# Antibody swaps against an Archangiaceae response regulatory domain-containing protein

Target sequence: MVEDNEDIREGLTDLLESEGYSVVGTASAEDGLARLRTEVFHLVITDYMLPGENGGWMLEQAEREQRLRDTPAVMITAHPRVKPPPGVRLVHKPLDIDDFLRLVDHSVRPPPRAVGA

Starting antibody Fv, with each chain numbered sequentially: VH: QVQLQQSGAELMKPGASVKISCKATGYTFTKYAIAWVKQRPGHGLEWIGEIYPGNGNTNYNEKFKGKATFTADTSSNTAYMQLSSLTSEDSAVYYCARSRRYEGPFYYWGQGTTLTVSS VL: DIQMTQTTSSLSASLGDRVTISCRASQDIFGNLNWYQQKPDGTVKLLIYYTKHLESGVPSRFSGSGSGTDYSLTISNLEQEDIATYFCQQDIFYPETFGGGTKLEIK

Structure prediction before any mutation:
């Protein structure tokens, strides 16, 4: 999870951890990319409007380095007309906690594998 | 290498419809959005909207809702824009363009298709 | 809709000059400002994305700067191939919008 606001980052981390998820929170796209290079994740949650590089840049770099591995990405924003980066699902604040948790649960589930030829 | 090849120039009468094609090569067609851009002389560039061929989702500039319709054919790797009820204001050069997968800037552009609407 | 304003519609300069093209957004776009070059034959290419990042293959004499609502493209040491129209664009809010363009001519 990449979120530059410390209160929001801590609040979302606490929420997700209370549901049993393992969460890595970072304050910048650059730090998020560093974690994507060293760990495997099942979901990336990011804000696009970050103080350094944006969340789209982070995802594009990770994709080029083959570190993203088709991991789904979700953007959370308070801005009413924000266009999400391509390939990123948008969620608006204020969050409905139940809807958000359902989205996270669906996003981290492995898709059914095609078996055989 | 990524290429977007557009269909040729069109000469149309008012009230007709036209369908402009954009054939994509050099990449996985279903992984990237295709955007459409209008350029009239002296008016710069206008974003018409985009289509995501992988799931068929579209986003239209409100100004062009009812005017433009996007489709994509994943078997031929070709995106289409249909313009309906043509008027002289639809006379322009139309571009298709592609972003990167996770970044929005248009890294690849088609060569443009000139549409002329005259009576 | 966010209006992107390039107040200078055309510019004349000499080879080797340094020119600056301005772009203003009607509201904060948080650095999500791109620059495109359109050659006289109609060919369009991305020069700079996210305010300051040079696209691959773009000469280093091009640079971008700005924040908030005010952005600029600088071309140092102008060359003949730089004859073109330059457009700014925001891509963070629906609908995406472009500036009116600045046509650069060399004396």
């Amino acid at each position: 999870m990449v979120e530059d606001n410390e209160d929001i980052r801590e609040g979302l981390t606490d929420l997700l951890e209370s549901e049993g998820y393992s969460v890595v929170g970072t304050a910048s796209a650059e730090d998020g990319l560093a974690r994507l290079r060293t760990e495997v994740f099942h979901l990336v949650i990011t804000d696009y409007m970050l103080p350094g590089e944006n969340g789209g840049w982070m995802l594009e770099q990770a994709e080029r380095e083959q570190r993203l591995r088709d991991t789904p990405a979700v953007m959370i924003t308070a801005h009413p007309r924000v266009k999400p980066p391509p390939g990123v699902r948008l969620v608006h604040k204020p969050l409905d906690i139940d809807d958000f948790l359902r989205l996270v649960d669906h996003s981290v589930r492995p898709p059914p594998r095609a078996v055989g030829a | 290498q990524v290429q977007l090849q557009q269909s040729g120039a069109e000469l149309m009468k008012p009230g007709a419809s036209v369908k402009i094609s954009c054939k994509a090569t050099g990449y996985t067609f279903t992984k990237y959005a295709i955007a459409w851009v209008k350029q009239r002389p002296g008016h710069g560039l206008e974003w018409i909207g985009e289509i995501y061929p992988g799931n068929g989702n579209t986003n239209y500039n409100e100004k062009f809702k009812g005017k433009a319709t996007f489709t994509a054919d994943t078997s031929s790797n070709t995106a289409y824009m249909q313009l309906s009820s043509l008027t002289s204001e639809d006379s322009a050069v139309y571009y298709c363009a592609r972003s990167r997968r996770y970044e929005g800037p248009f890294y690849y552009w088609g060569q443009g298709t000139t549409l002329t609407v005259s009576s | 809709d966010i209006q992107m304003t390039q107040t200078t519609s055309s510019l004349s300069a000499s080879l080797g000059d340094r020119v600056t093209i301005s772009c203003r957004a009607s509201q904060d776009i948080f650095g999500n400002l791109n620059w495109y070059q359109q050659k006289p034959d109609g060919t369009v290419k991305l020069l700079i994305y996210y305010t300051k990042h040079l696209e691959s293959g773009v000469p280093s004499r091009f640079s971008g700067s700005g924040s908030g609502t005010d952005y600029s493209l600088t071309i140092s040491n102008l060359e003949q191939e730089d004859i073109a129209t330059y457009f700014c664009q925001q891509d963070i809010f629906y609908p995406e919008t472009f500036g009116g363009g600045t046509k650069l001519e060399i004396k």

All structures and binding outcomes described here were predicted computationally, not measured.

## Trial 1: heavy-chain Y107G

With heavy-chain Y107G, the predicted association with the target seemed to deteriorate. This CDR-H3 tyrosine had no steady target contact, yet the glycine variant could not be placed confidently. The ring may have supported the loop's shape, which flexible glycine would do poorly. The starting design remained the baseline.

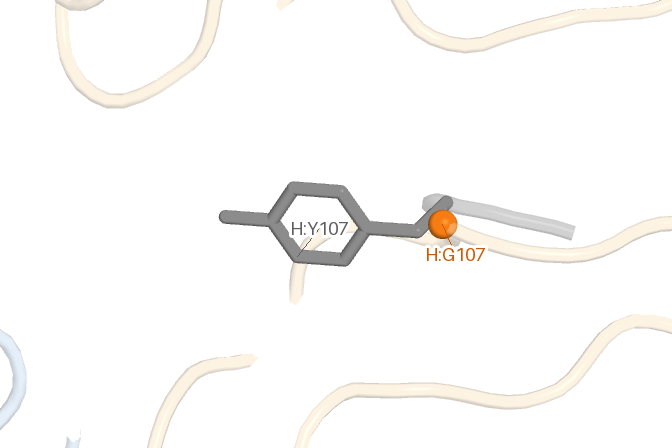
Heavy-chain Y107G is shown with the old side chain gray and the new one orange; target residues, blue in these close-ups, are too distant to appear here. Throughout, dashed lines are the polar contacts of just the one model drawn; the text goes by what most predictions agree on, which may be fewer bonds.

## Trial 2: light-chain Y94F

Introduced into the baseline, light-chain Y94F loosened predicted binding. In CDR-L3, the tyrosine had formed a backbone-to-backbone hydrogen bond with target R81 and rested against target V82, K83 and P84. Phenylalanine lacks only the hydroxyl, but left the binding pose uncertain, which those contacts did not explain. Tyrosine stayed.

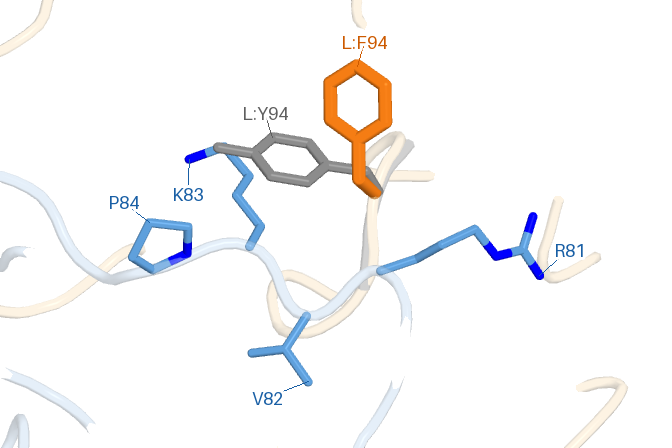
Light-chain Y94F is shown beside target R81, V82, K83 and P84.

## Trial 3: light-chain G31K

For predicted binding, light-chain G31K was beneficial. The CDR-L1 glycine had made no lasting contact, whereas lysine hydrogen-bonded to the backbone of target P51 and G52. A long side chain with a donor at its tip probably suited this loop's available carbonyls. The variant became the baseline.

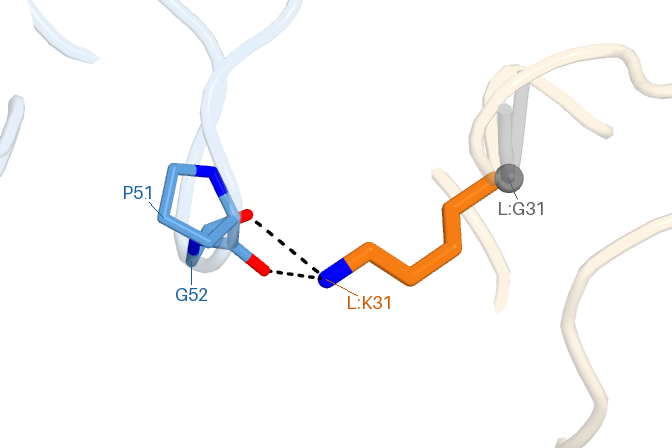
Light-chain G31K is shown with target P51 and G52.

## Trial 4: light-chain Y94W

The modelled interaction between the target and the light-chain Y94W variant was essentially unaffected. Tryptophan preserved the backbone pairing with target R81, added hydrogen bonds to R81 and the V82 backbone, and packed against R81 instead of V82. Unlike phenylalanine, both tyrosine and tryptophan carry a polar group, which may matter here. The baseline kept tyrosine.

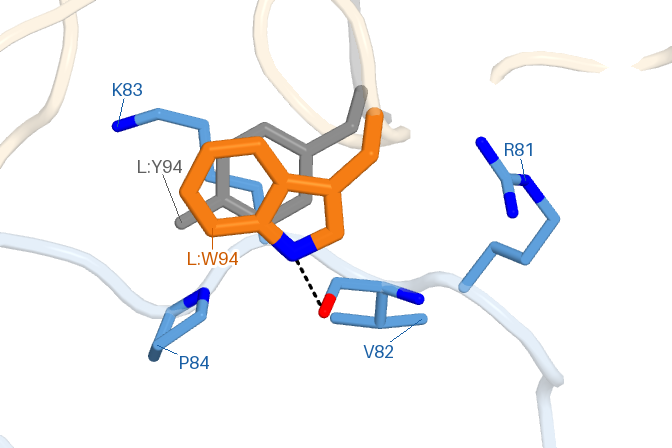
Light-chain Y94W is shown against target residues R81 to P84.

## Trial 5: heavy-chain R101N

The heavy-chain R101N variant was predicted to bind far more weakly than the baseline. This CDR-H3 arginine had formed salt bridges with target E63 and D70, while its backbone hydrogen-bonded to target E60. Asparagine yielded no reliable pose, probably because it lacked the reach and charge for this acidic patch. Arginine was retained.

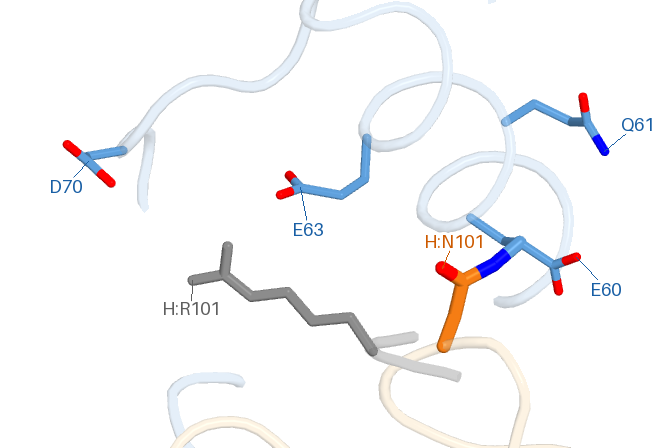
Heavy-chain R101N is shown near target E60, Q61, E63 and D70.

## Trial 6: heavy-chain E50N

With heavy-chain E50N, the computed association appeared to weaken. The CDR-H2 glutamate had formed a salt bridge with target K83, but the shorter, neutral asparagine found no steady partner. Light-chain Y94 also lost its packing against target V82. The charge pair likely helped secure this target loop, and the swap was dropped.

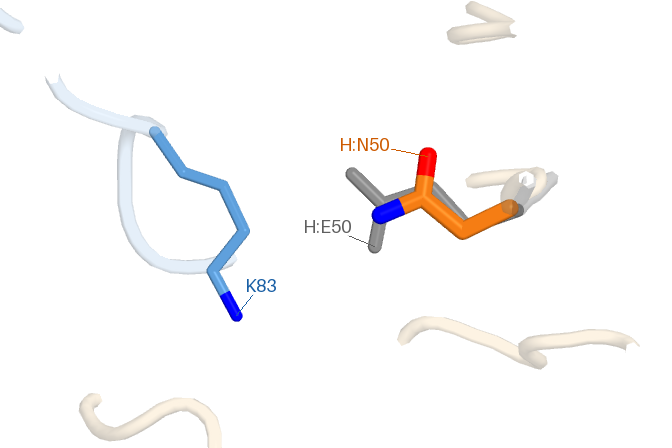
Heavy-chain E50N is shown with target K83.

## Trial 7: light-chain F30W

Light-chain F30W preserved the baseline's predicted binding. Both aromatic side chains at this CDR-L1 position lay against target M49 and H79. The larger ring reached no new partner and apparently had little to add, so phenylalanine stayed.

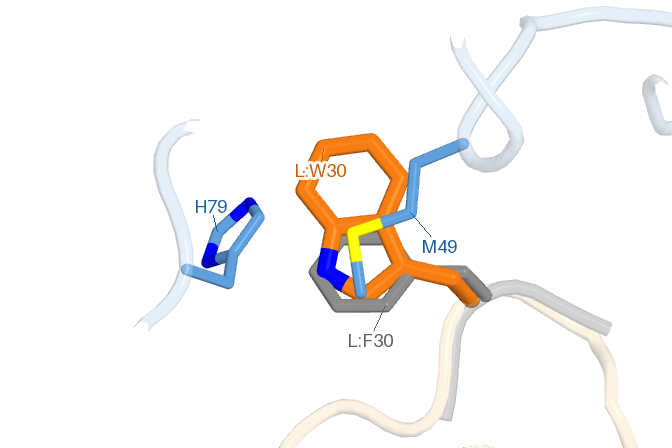
Light-chain F30W is shown beside target M49 and H79.

## Trial 8: light-chain K31R

For modelled binding, light-chain K31R was inconsequential. Lysine had hydrogen-bonded to the backbone of target P51 and G52, and arginine did so at L50 and G52. Either long, positive donor seemed able to serve this loop. The baseline kept lysine.

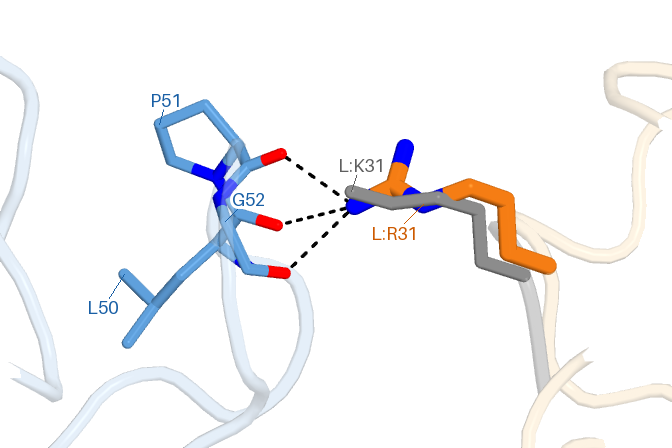
Light-chain K31R is shown with target L50, P51 and G52.

## Trial 9: heavy-chain G104N

The predicted interaction benefited from heavy-chain G104N. Where the CDR-H3 glycine had no steady contact, asparagine hydrogen-bonded to the backbone of target K83 and leaned on target P85. Its compact amide probably suited the exposed backbone.

Heavy-chain R101 also traded its backbone bond to target E60 for backbone pairing and packing with target G87, and light-chain Y94 gained another bond to target R81. This became the baseline.

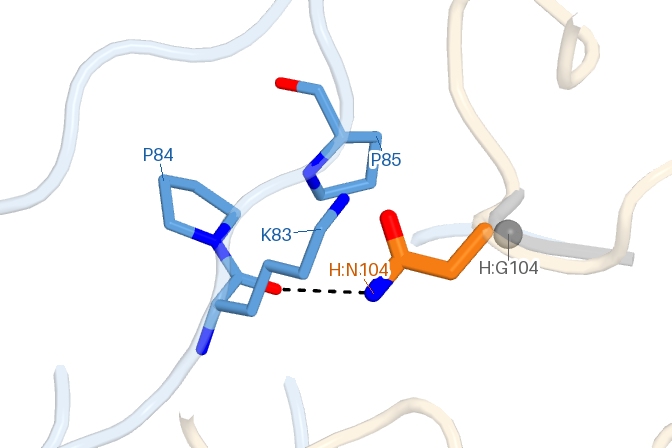
Heavy-chain G104N is shown alongside target K83, P84 and P85.

## Trial 10: heavy-chain E103L/P105A and light-chain Y94W

Combining heavy-chain E103L/P105A with light-chain Y94W gave stronger predicted binding than the baseline. In CDR-H3, E103 had packed against target G56, W57 and E60, placing two negative charges close together. Leucine kept the G56 and E60 contacts without that repulsion. Neither proline nor alanine at heavy-chain 105 made steady contact, and light-chain W94 repeated its earlier interactions with target R81 to P84.

Heavy-chain R100 gained a salt bridge with target E60, and light-chain H53 settled against target W57. Charge relief was a plausible contributor, but no single swap could be credited, and Y94W alone had been neutral. All three entered the baseline.

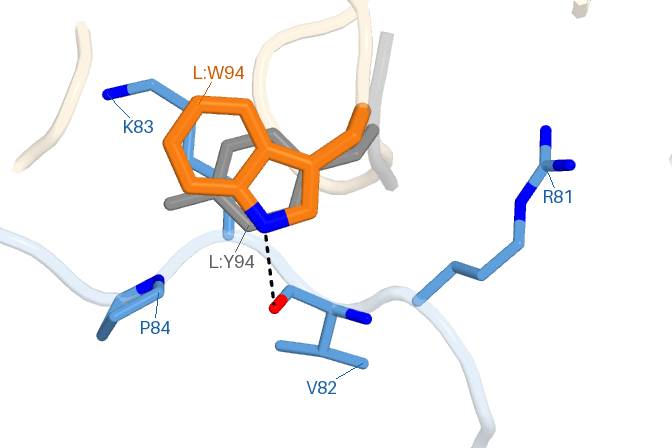
Light-chain Y94W, one of the combined swaps, is shown with target R81 to P84.

## Trial 11: light-chain E96M

With light-chain E96M, the predicted association seemed to hold. Methionine kept this CDR-L3 position's packing against target K83 but gave up the salt bridge. Light-chain W94 lost touch with target P84, while heavy-chain N104 gained packing on target K83 and light-chain I92 on target V82. Those gains may have compensated, with heavy-chain E50 still supplying a countercharge. Glutamate stayed.

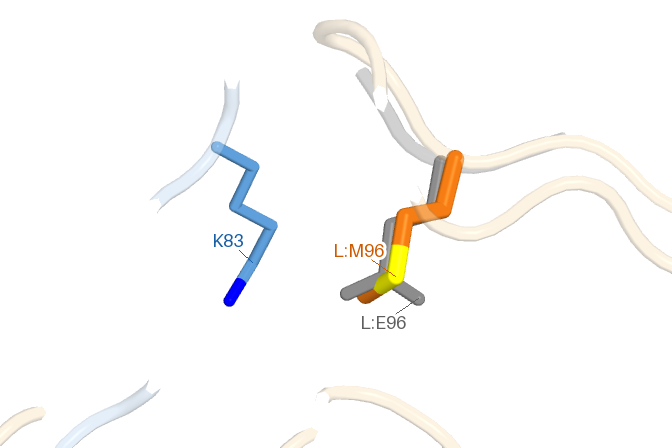
Light-chain E96M is shown next to target K83.

## Trial 12: heavy-chain Y52D

Built into the baseline, heavy-chain Y52D left computed binding about the same. The CDR-H2 tyrosine had only grazed target P84, and aspartate made no steady contact, so there was apparently little to lose. The swap was not adopted.

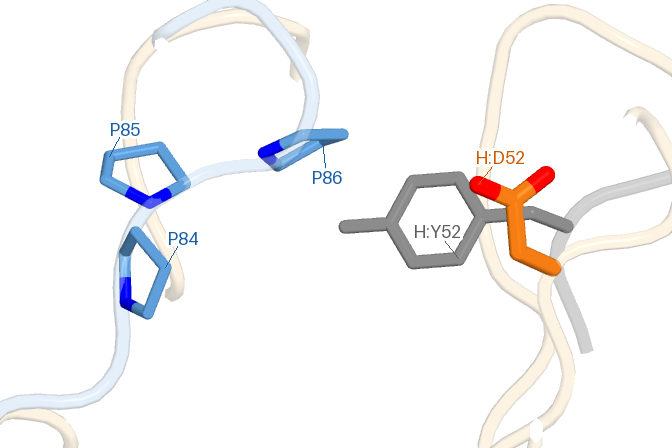
Heavy-chain Y52D is shown near target P84, P85 and P86.

## Trial 13: heavy-chain Y52Q/N104Y and light-chain E96D

For predicted binding, heavy-chain Y52Q/N104Y with light-chain E96D was very harmful. Heavy-chain Q52 found no steady partner. Heavy-chain Y104 replaced asparagine's hydrogen bond to the target K83 backbone with packing against K83, P85 and P86. Light-chain D96 kept the salt bridge to K83 but lost the packing.

Heavy-chain E50 also lost its bridge to target K83, and heavy-chain R101 and Y102 parted from target G87. Light-chain Y50 and I92 gained contacts with target N54 and V82, respectively. The bulky ring or shortened acid may have disturbed the fit around K83, but neither was tested alone. The baseline stood.

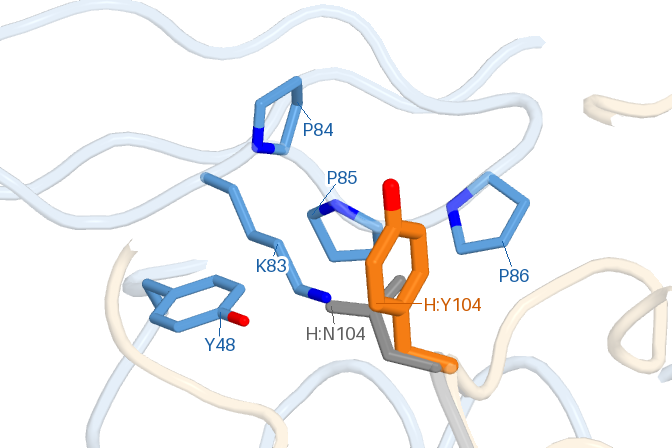
Heavy-chain N104Y, one of the combined swaps, is shown with target Y48 and K83 to P86.

## Trial 14: heavy-chain R100L

The modelled interaction improved with heavy-chain R100L. This CDR-H3 arginine had formed a salt bridge with target E60 but sat near the positive target R64. Leucine kept the packing against E60, and removing the repulsion may have outweighed losing the bridge.

Heavy-chain K31 gained a salt bridge with target E63, while heavy-chain A33 and W47 met target P86 and K83, respectively. Heavy-chain R101 and Y102 lost contacts with target G87, and heavy-chain L103 with target E60. The variant became the baseline.

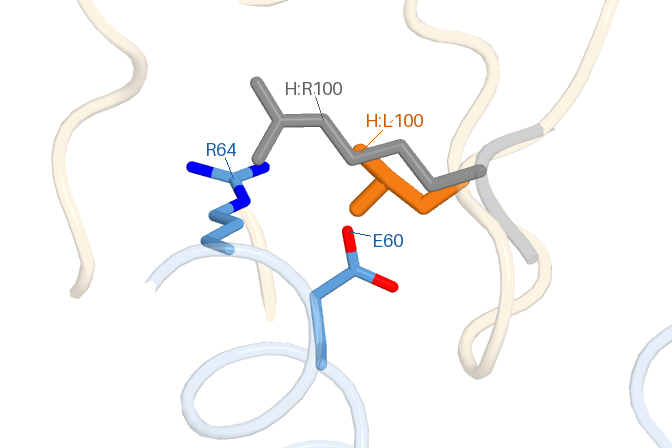
Heavy-chain R100L is shown with target E60 and R64.

## Trial 15: light-chain F30K

The light-chain F30K variant was predicted to bind about as strongly as the baseline. Lysine still lay against target M49, presumably through its hydrocarbon stem, but no longer against target H79. Heavy-chain N104 lost packing on target K83, and light-chain H53 lost a hydrogen bond to target W57. An aromatic ring seemed dispensable here, though phenylalanine was kept.

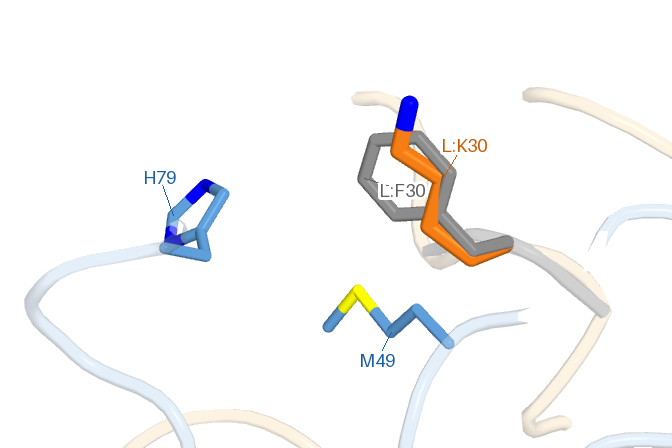
Light-chain F30K is shown beside target M49 and H79.

## The resulting design

The best design came from trial 14 and carried heavy-chain R100L/E103L/G104N/P105A and light-chain G31K/Y94W. It was predicted to bind far better than the starting antibody, with a confidently modelled interface.

Final sequence: VH: QVQLQQSGAELMKPGASVKISCKATGYTFTKYAIAWVKQRPGHGLEWIGEIYPGNGNTNYNEKFKGKATFTADTSSNTAYMQLSSLTSEDSAVYYCARSLRYLNAFYYWGQGTTLTVSS VL: DIQMTQTTSSLSASLGDRVTISCRASQDIFKNLNWYQQKPDGTVKLLIYYTKHLESGVPSRFSGSGSGTDYSLTISNLEQEDIATYFCQQDIFWPETFGGGTKLEIK

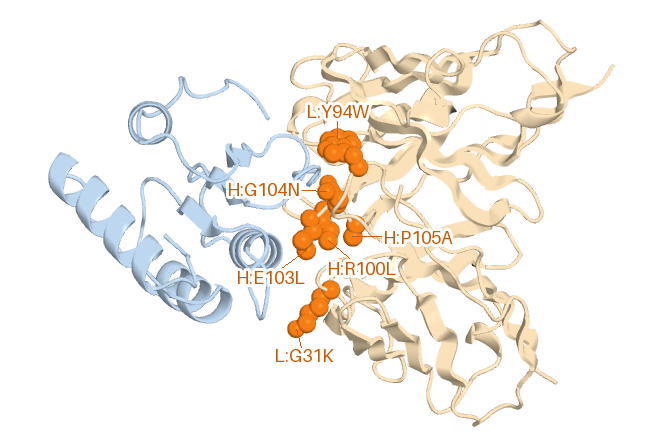
The whole final complex is shown with the target pale blue, the binder pale orange and the side chains that differ from the start as orange spheres.

## What this target wants from a binder

Around target K83, the predictions favored an acid at heavy-chain 50 and a compact amide at heavy-chain 104, while the charge at light-chain 96 was optional. Light-chain I92 and F93 covered target M49 and V82, and light-chain 94 suited tyrosine or tryptophan.

Along the target helix bearing E60 and R64, they favored leucine over a charged residue at heavy-chain 100, and possibly at 103, with heavy-chain Y102 packed between. Arginine was preferred at heavy-chain 101, although its early salt bridges were absent from the final model. Likewise, lysine or arginine suited light-chain 31, though the lysine's backbone bonds did not persist. Light-chain 30 and heavy-chain 52 tolerated quite different side chains.

The predictions argued against like charges facing target E60 or R64, asparagine at heavy-chain 50 or 101, phenylalanine at light-chain 94, and reshaping several residues around target K83 at once. They also disfavored glycine at heavy-chain 107, where the tyrosine seemed to matter without steadily touching the target.